# Swaps in a minibinder against Ala-tRNA(Pro) hydrolase

The target is Ala-tRNA(Pro) hydrolase from Celerinatantimonas.

Target sequence: MNQYDPFLEKRQCIAGALATLNISYQCYQHPPLANCHQADELSLVREGTRIKTLFLQDNPGKRHFLLVVPGHIHVDLKQLAKNNLTKRLGFASARRLHKYLNLTPGSVSPLGVIFDKDQKVELWIEQNLWQDAKALQCHPGDNRQTWVIDKNDLERFFHWSDHEFKLVSLNE

Starting binder: MRRRRDIPPGTPEGRLYRRLRREQKAAQRVLDDLARRLLRTRSSREEARLARAQLEAAIVFFRIDAAIRRL

A model of the two together, with the target as the first chain:
Amino acid sequence: MNQYDPFLEKRQCIAGALATLNISYQCYQHPPLANCHQADELSLVREGTRIKTLFLQDNPGKRHFLLVVPGHIHVDLKQLAKNNLTKRLGFASARRLHKYLNLTPGSVSPLGVIFDKDQKVELWIEQNLWQDAKALQCHPGDNRQTWVIDKNDLERFFHWSDHEFKLVSLNE
Amino acid sequence: MRRRRDIPPGTPEGRLYRRLRREQKAAQRVLDDLARRLLRTRSSREEARLARAQLEAAIVFFRIDAAIRRL
Repeated sequence: MNQYDPFLEKRQCIAGALATLNISYQCYQHPPLANCHQADELSLVREGTRIKTLFLQDNPGKRHFLLVVPGHIHVDLKQLAKNNLTKRLGFASARRLHKYLNLTPGSVSPLGVIFDKDQKVELWIEQNLWQDAKALQCHPGDNRQTWVIDKNDLERFFHWSDHEFKLVSLNE
Repeated sequence: MRRRRDIPPGTPEGRLYRRLRREQKAAQRVLDDLARRLLRTRSSREEARLARAQLEAAIVFFRIDAAIRRL
């Protein structure tokens, strides 16, 4: 019996892009995950650096940002805006997340940049995360799977999708 | 206000489209509420509950989205 899986098409699109670039990944299945505390307690994925990914917008709603940080770090949006000389930052709505990245809250991922065909979303990565990581734990648009992908392969993936990323600091 | 695509009002397809759009907006509000609650929680038990609710709400949202796209 074939049951509709609303995330299958997204996973297939992302996997297809990775395959085109000859990028390998390790795939883990697990219960739905919201953040790092839950994953740590369950020890569900032991390889790669745990991240969280936030979809942000500035106050006018003119700029949108995909912010990738270590999973355990608290993000001070006021300080982030100061450090990067932007207007006030806030979380973008589920409507905007769907519009720009074809994702929903809970499954936000840097892999979603492939759906941003007009490069409307700026990719920001916390500088210590990028410096220290060998591989990142990414959701493929589905919070029941984690794909562990080498950092250098992710950089190729971002570039292939026409997304240059900016290294940002969360601290002064 | 954005009009329905090319579906004439008053048709069965037009009525279905409007209903699906209303349901989609309701699902988006649920997703936004869950995201706000998750920012405030400090409990691993509550985080797990909210993650399951996010998945369930996302399934509903994308099922509706798929139905709209078929019109």

All structures and binding effects here are model predictions, and experiments might show something different.

## Step 1: A35V + E47Q + F62A

What do these swaps do to the starting binder?

Prediction: They greatly impair binding, so the starting design remains the running best. Beforehand, binder Phe62 lies against target Pro6, Phe7, Lys10, His98 and Thr104, Glu47 hydrogen-bonds to target Asn35, and Ala35 grazes target Pro105. The variant cannot be placed reliably. Losing the broad aromatic contact is a plausible cause, though no swap is isolated.

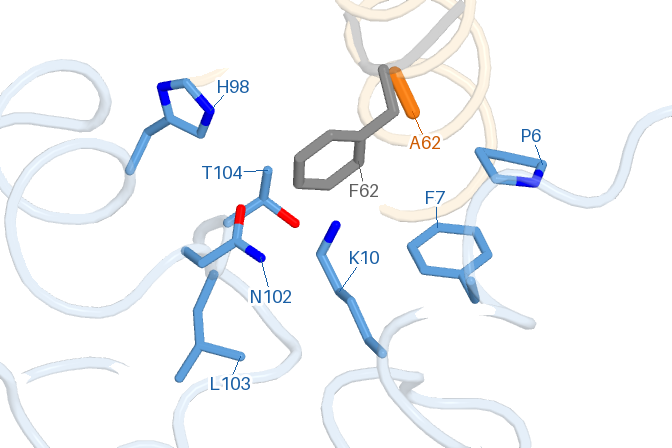
F62A overlaid on the earlier pose, with the old side chain gray, the new one orange and target residues, including Phe7, Lys10 and His98, blue. Throughout, dashed lines are the polar contacts of just the one model drawn; only those that persist from model to model count as bonds in the text.

## Step 2: Q28A

What if Gln28, on the binder's first helix, becomes alanine?

Prediction: Q28A comes out far ahead and becomes the running best. Alanine rests against target Arg95, as glutamine does, and binder Arg21 now approaches that same positively charged residue. These contacts do not explain the gain. Alanine's small size or its preference for helices may contribute.

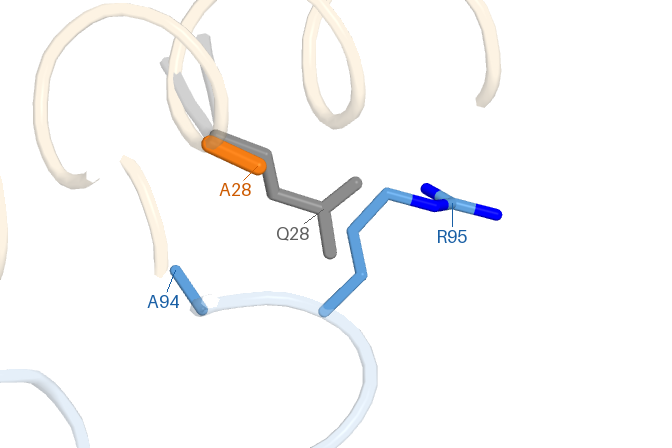
Q28A beside target Ala94 and Arg95.

## Step 3: A51M

How does methionine fare at position 51, on the binder's second helix?

Prediction: A51M destabilizes the modelled complex and is dropped. Alanine fits against the target loop of Pro32, Leu33 and Ala34, whereas methionine loses Pro32. Binder Leu31, Leu38 and Ser44 also lose their respective contacts with target Thr104, Ala34 and Glu41, suggesting that the long side chain nudges the surfaces apart.

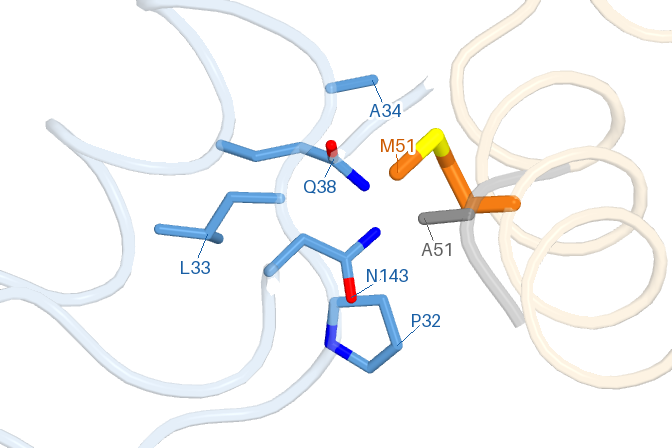
A51M with target Pro32, Leu33 and Ala34.

## Step 4: L55Y

Does an aromatic ring at binder position 55 make a difference?

Prediction: L55Y leaves expected binding about the same, and the running best stands. Like leucine, tyrosine reaches from the second helix to target Phe7, Pro32 and Arg144. It adds a hydrogen bond to Arg144, which may do little more than replace bonds to water.

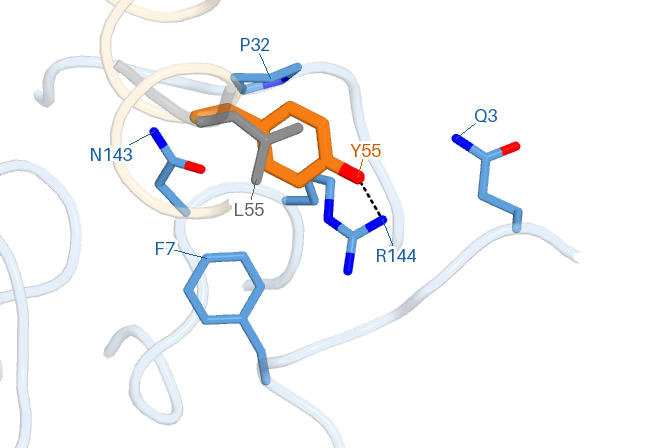
L55Y among target Phe7, Pro32 and Arg144.

## Step 5: L39K + A51T + D65G

What follows from changing these positions on both binder helices?

Prediction: The variant is far less likely to bind, by the model, and is set aside. In the running best, Leu39 touches target Phe91, Ala51 meets the target's Pro32 loop, and Asp65 hydrogen-bonds to target His98. No dependable pose emerges afterward. Glycine removes that bonding side chain and may loosen the helix, but the other swaps could also contribute.

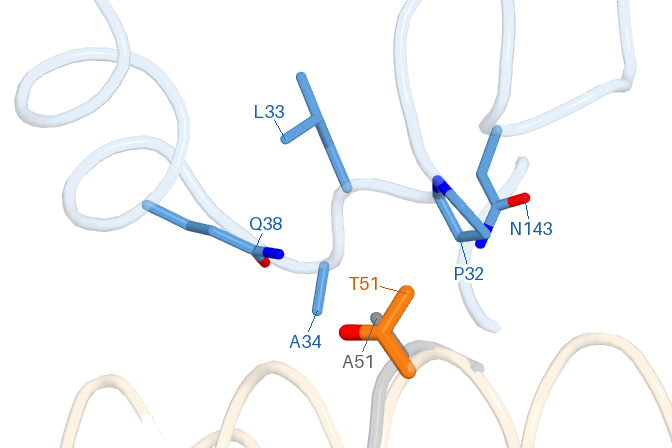
A51T laid onto the earlier pose, near target Pro32, Leu33 and Ala34.

## Step 6: D32L + A48P + L55N

How does the binder respond to leucine, proline and asparagine here?

Prediction: It falls far behind the running best, which stays unchanged. Before the swaps, binder Asp32 touches target Ser93 and hydrogen-bonds to the backbone of target Ala94, while binder Ala48 skims target Gln38. The new arrangement is uncertain, and each swap is suspect: leucine's side chain cannot hydrogen-bond, proline disrupts helices, and asparagine offers target Phe7 and Pro32 less hydrophobic surface.

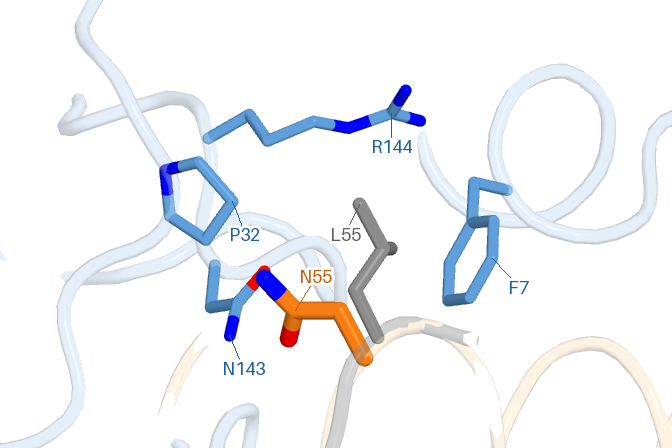
L55N superimposed on the earlier pose, with target Phe7, Pro32 and Arg144.

## Step 7: L39R + L55Y + F62L

What happens when L55Y comes with swaps at binder positions 39 and 62?

Prediction: The trio is expected to improve binding and joins Q28A in the running best. Arg39 keeps leucine's contact with target Phe91, and Tyr55 again hydrogen-bonds to target Arg144. Leu62 retains target Pro6, Phe7, Lys10 and Thor104 but gives up Leu103 and His98, and binder Asp65 now presses against that histidine. A few other contacts disappear, including binder Ala51's with target Pro32. Since L55Y alone is neutral, the gain probably involves L39R, F62L or the combination.

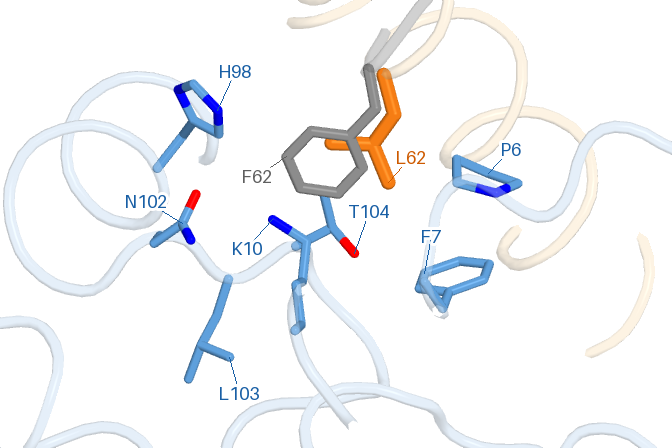
F62L with target Pro6, Phe7, Lys10, His98 and Thor104.

## Step 8: L31Y + D32L + L62M

Where do two neighboring first-helix swaps, together with L62M, leave the binder?

Prediction: They strongly destabilize the computed complex and are discarded. In the running best, Leu31 sits against target Ala94 and Pro105, next to the backbone bond made by binder Asp32, and Leu62 covers the patch around target Phe7. The variant has no trustworthy pose. Losing aspartate, as in step 6, is one possible cause, and tyrosine's bulk is another.

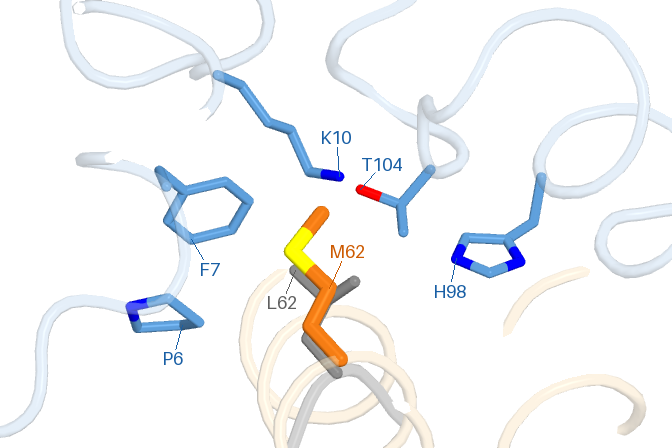
L62M placed on the earlier pose, beside target Pro6, Phe7 and Lys10.

## Step 9: K25D + R45A + I59G

What comes of reversing one binder charge and trimming two side chains?

Prediction: The variant comes out about level and is not kept. On the first helix, Asp25 forms a salt bridge with target Arg95, replacing lysine's like-charge pairing. Binder Gln24 also bonds to Arg95, while Ala28 loses touch with it. Gly59 only brushes target Pro6 and Phe7, giving up isoleucine's firmer contact with Pro6, and position 45 has no steady partner either way. Gains and losses may cancel, or all may be small.

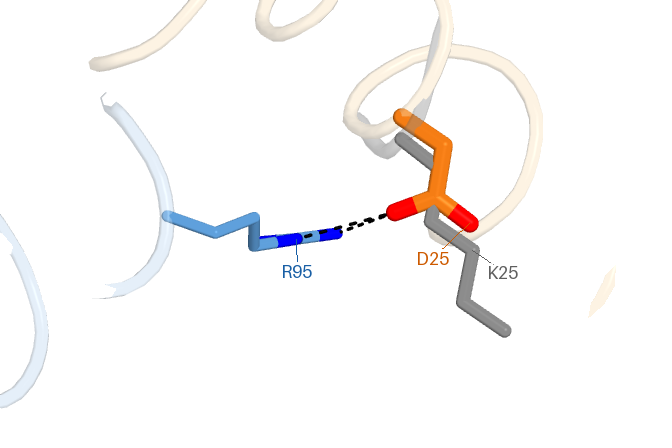
K25D and target Arg95.

## Step 10: A35S

Does adding a hydroxyl at binder position 35 matter?

Prediction: A35S makes no clear difference to modelled binding, so alanine stays. This first-helix alanine has no lasting target contact in the running best, and serine only grazes target Pro105. Binder Glu47 loses its hydrogen bond to target Asn35 without evident cost.

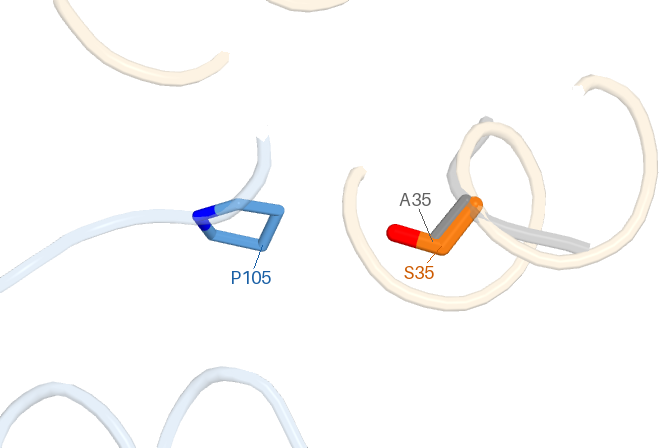
A35S near target Pro105.

## Step 11: K25Y + L38I + A51I

How does the binder do with a tyrosine and two isoleucines?

Prediction: By the model it is about as likely to bind, and the running best holds. Tyr25 leans on target Arg95 without lysine's positive charge. Ile38 loses leucine's contact with target Ala34, while Ile51 meets target Pro32 and Leu33 in place of Ala34. Packing along this loop seems to tolerate some rearrangement.

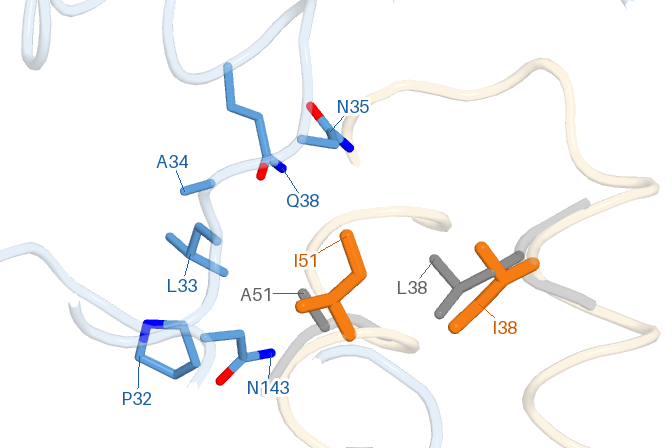
A51I + L38I with target Pro32, Leu33, Ala34 and Asn35.

## Step 12: K25D

What does K25D do by itself?

Prediction: Computed binding is essentially unchanged, and the binder keeps Lys25. Aspartate again replaces a like-charge pairing with a salt bridge to target Arg95, and binder Gln24 gains its hydrogen bond. However, binder Ala28 and Arg63 lose contact with target Arg95 and Tyr4, respectively. Those losses, or competition from water, may offset the attraction.

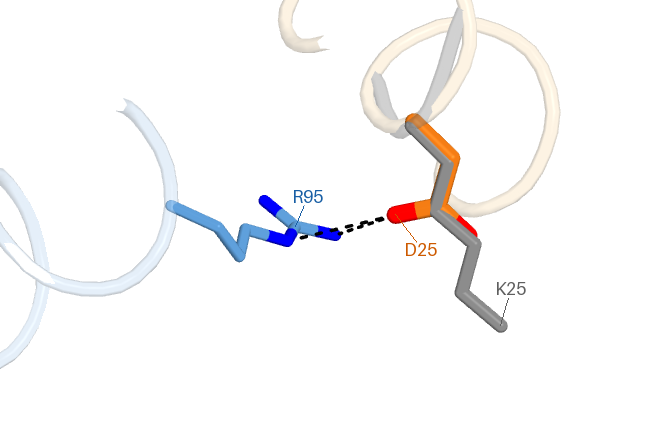
The single swap K25D beside target Arg95.

## Step 13: D32G

What if binder Asp32 gives way to glycine?

Prediction: D32G severely impairs modelled binding and is rejected. Aspartate ties the first helix to target Ser93 and the Ala94 backbone, and with glycine the model finds no convincing placement. This swap isolates position 32. Both D32L variants also fall far behind, so the lost hydrogen bond is a likelier common explanation than glycine's flexibility alone.

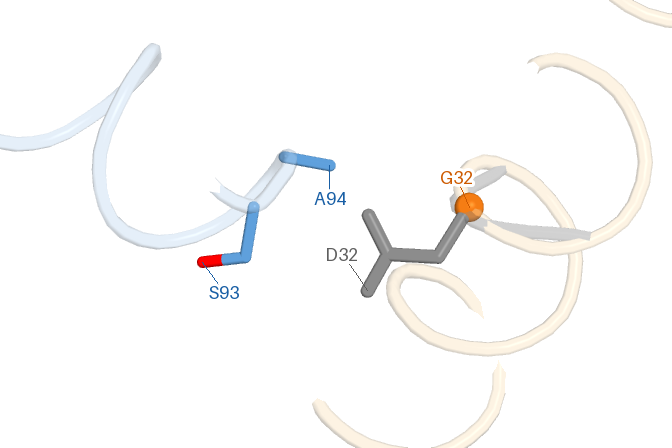
D32G overlaid on the earlier pose, with target Ser93 and Ala94.

## Step 14: A51V

How does valine compare with alanine at binder position 51?

Prediction: A51V finishes roughly even and is not carried forward. Like isoleucine, valine trades target Ala34 for Pro32 and Leu33. Binder Leu38, Glu47 and Arg69 lose their respective contacts with target Ala34, Asn35 and Glu9. The site appears to accept a branched hydrophobic side chain without rewarding it.

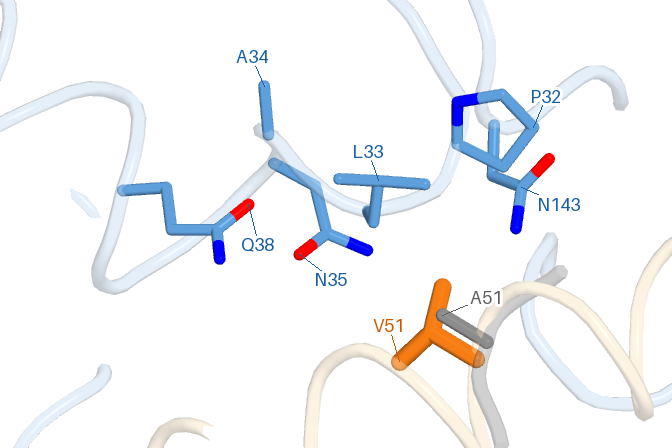
A51V alongside target Pro32, Leu33 and Ala34.

## Step 15: S44V + E47R + L62F

What results from restoring binder Phe62 while changing the start of the second helix?

Prediction: The variant comes out far behind, leaving the running best in place. Val44 and Arg47 lose the hydrogen bonds that serine and glutamate make to target Glu41 and Asn35. The binder shifts, and Phe62 meets target Glu9, Lys10, Asn102 and Phe115, keeping only Lys10 of leucine's partners. Because earlier designs accommodate Phe62, the swaps at 44 and 47 are plausible causes, though neither is tested alone.

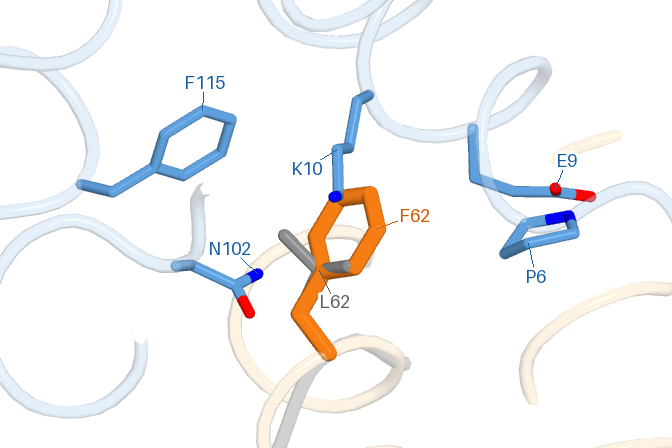
L62F with the old binder laid onto the new pose, near target Glu9, Lys10, Asn102 and Phe115.

## The overall best: Q28A + L39R + Y55 from L55Y + F62L

The design from step 7 comes out far ahead of the start in the prediction, with a confidently modelled interface.

Final binder: MRRRRDIPPGTPEGRLYRRLRREQKAAARVLDDLARRLRRTRSSREEARLARAQYEAAIVFLRIDAAIRRL

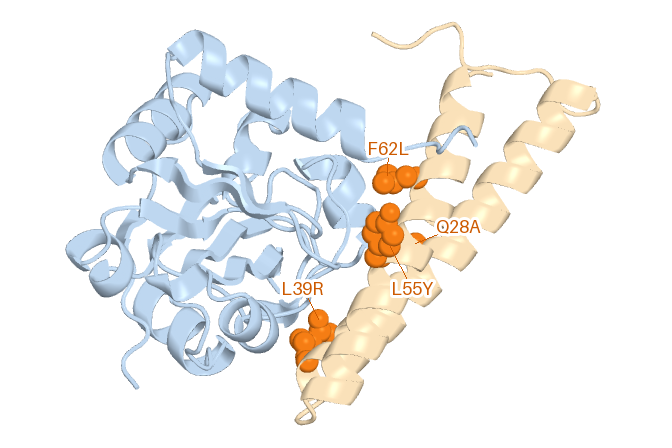
The whole final complex, with the target pale blue, the binder pale orange and side chains that differ from the start as orange spheres.

## What does this target want from a binder?

On the binder's first helix, the predictions favor aspartate at 32, bonded to the backbone of target Ala94, and a small alanine at 28 beside target Arg95. Single swaps support both. Leu31 adds hydrophobic contact with target Ala94 and Pro105, and either arginine or leucine at 39 can meet target Phe91.

On the second helix, they favor leucine or tyrosine at 55 against target Phe7, Pro32 and Arg144, and a sizeable hydrophobic residue at 62, leucine in the best design, against target Pro6, Phe7, Lys10 and Thor104. Alanine suffices at 51. Binder Ser44, Glu47 and Asp65 supply polar partners for target Glu41, Asn35 and His98, though they are only swapped in combinations.

The predictions argue against replacing binder Asp32 or putting methionine at 51 and, less certainly, against proline at 48 or alanine at 62. An added hydrogen bond to target Arg144 or salt bridge to target Arg95 brings no clear predicted gain by itself.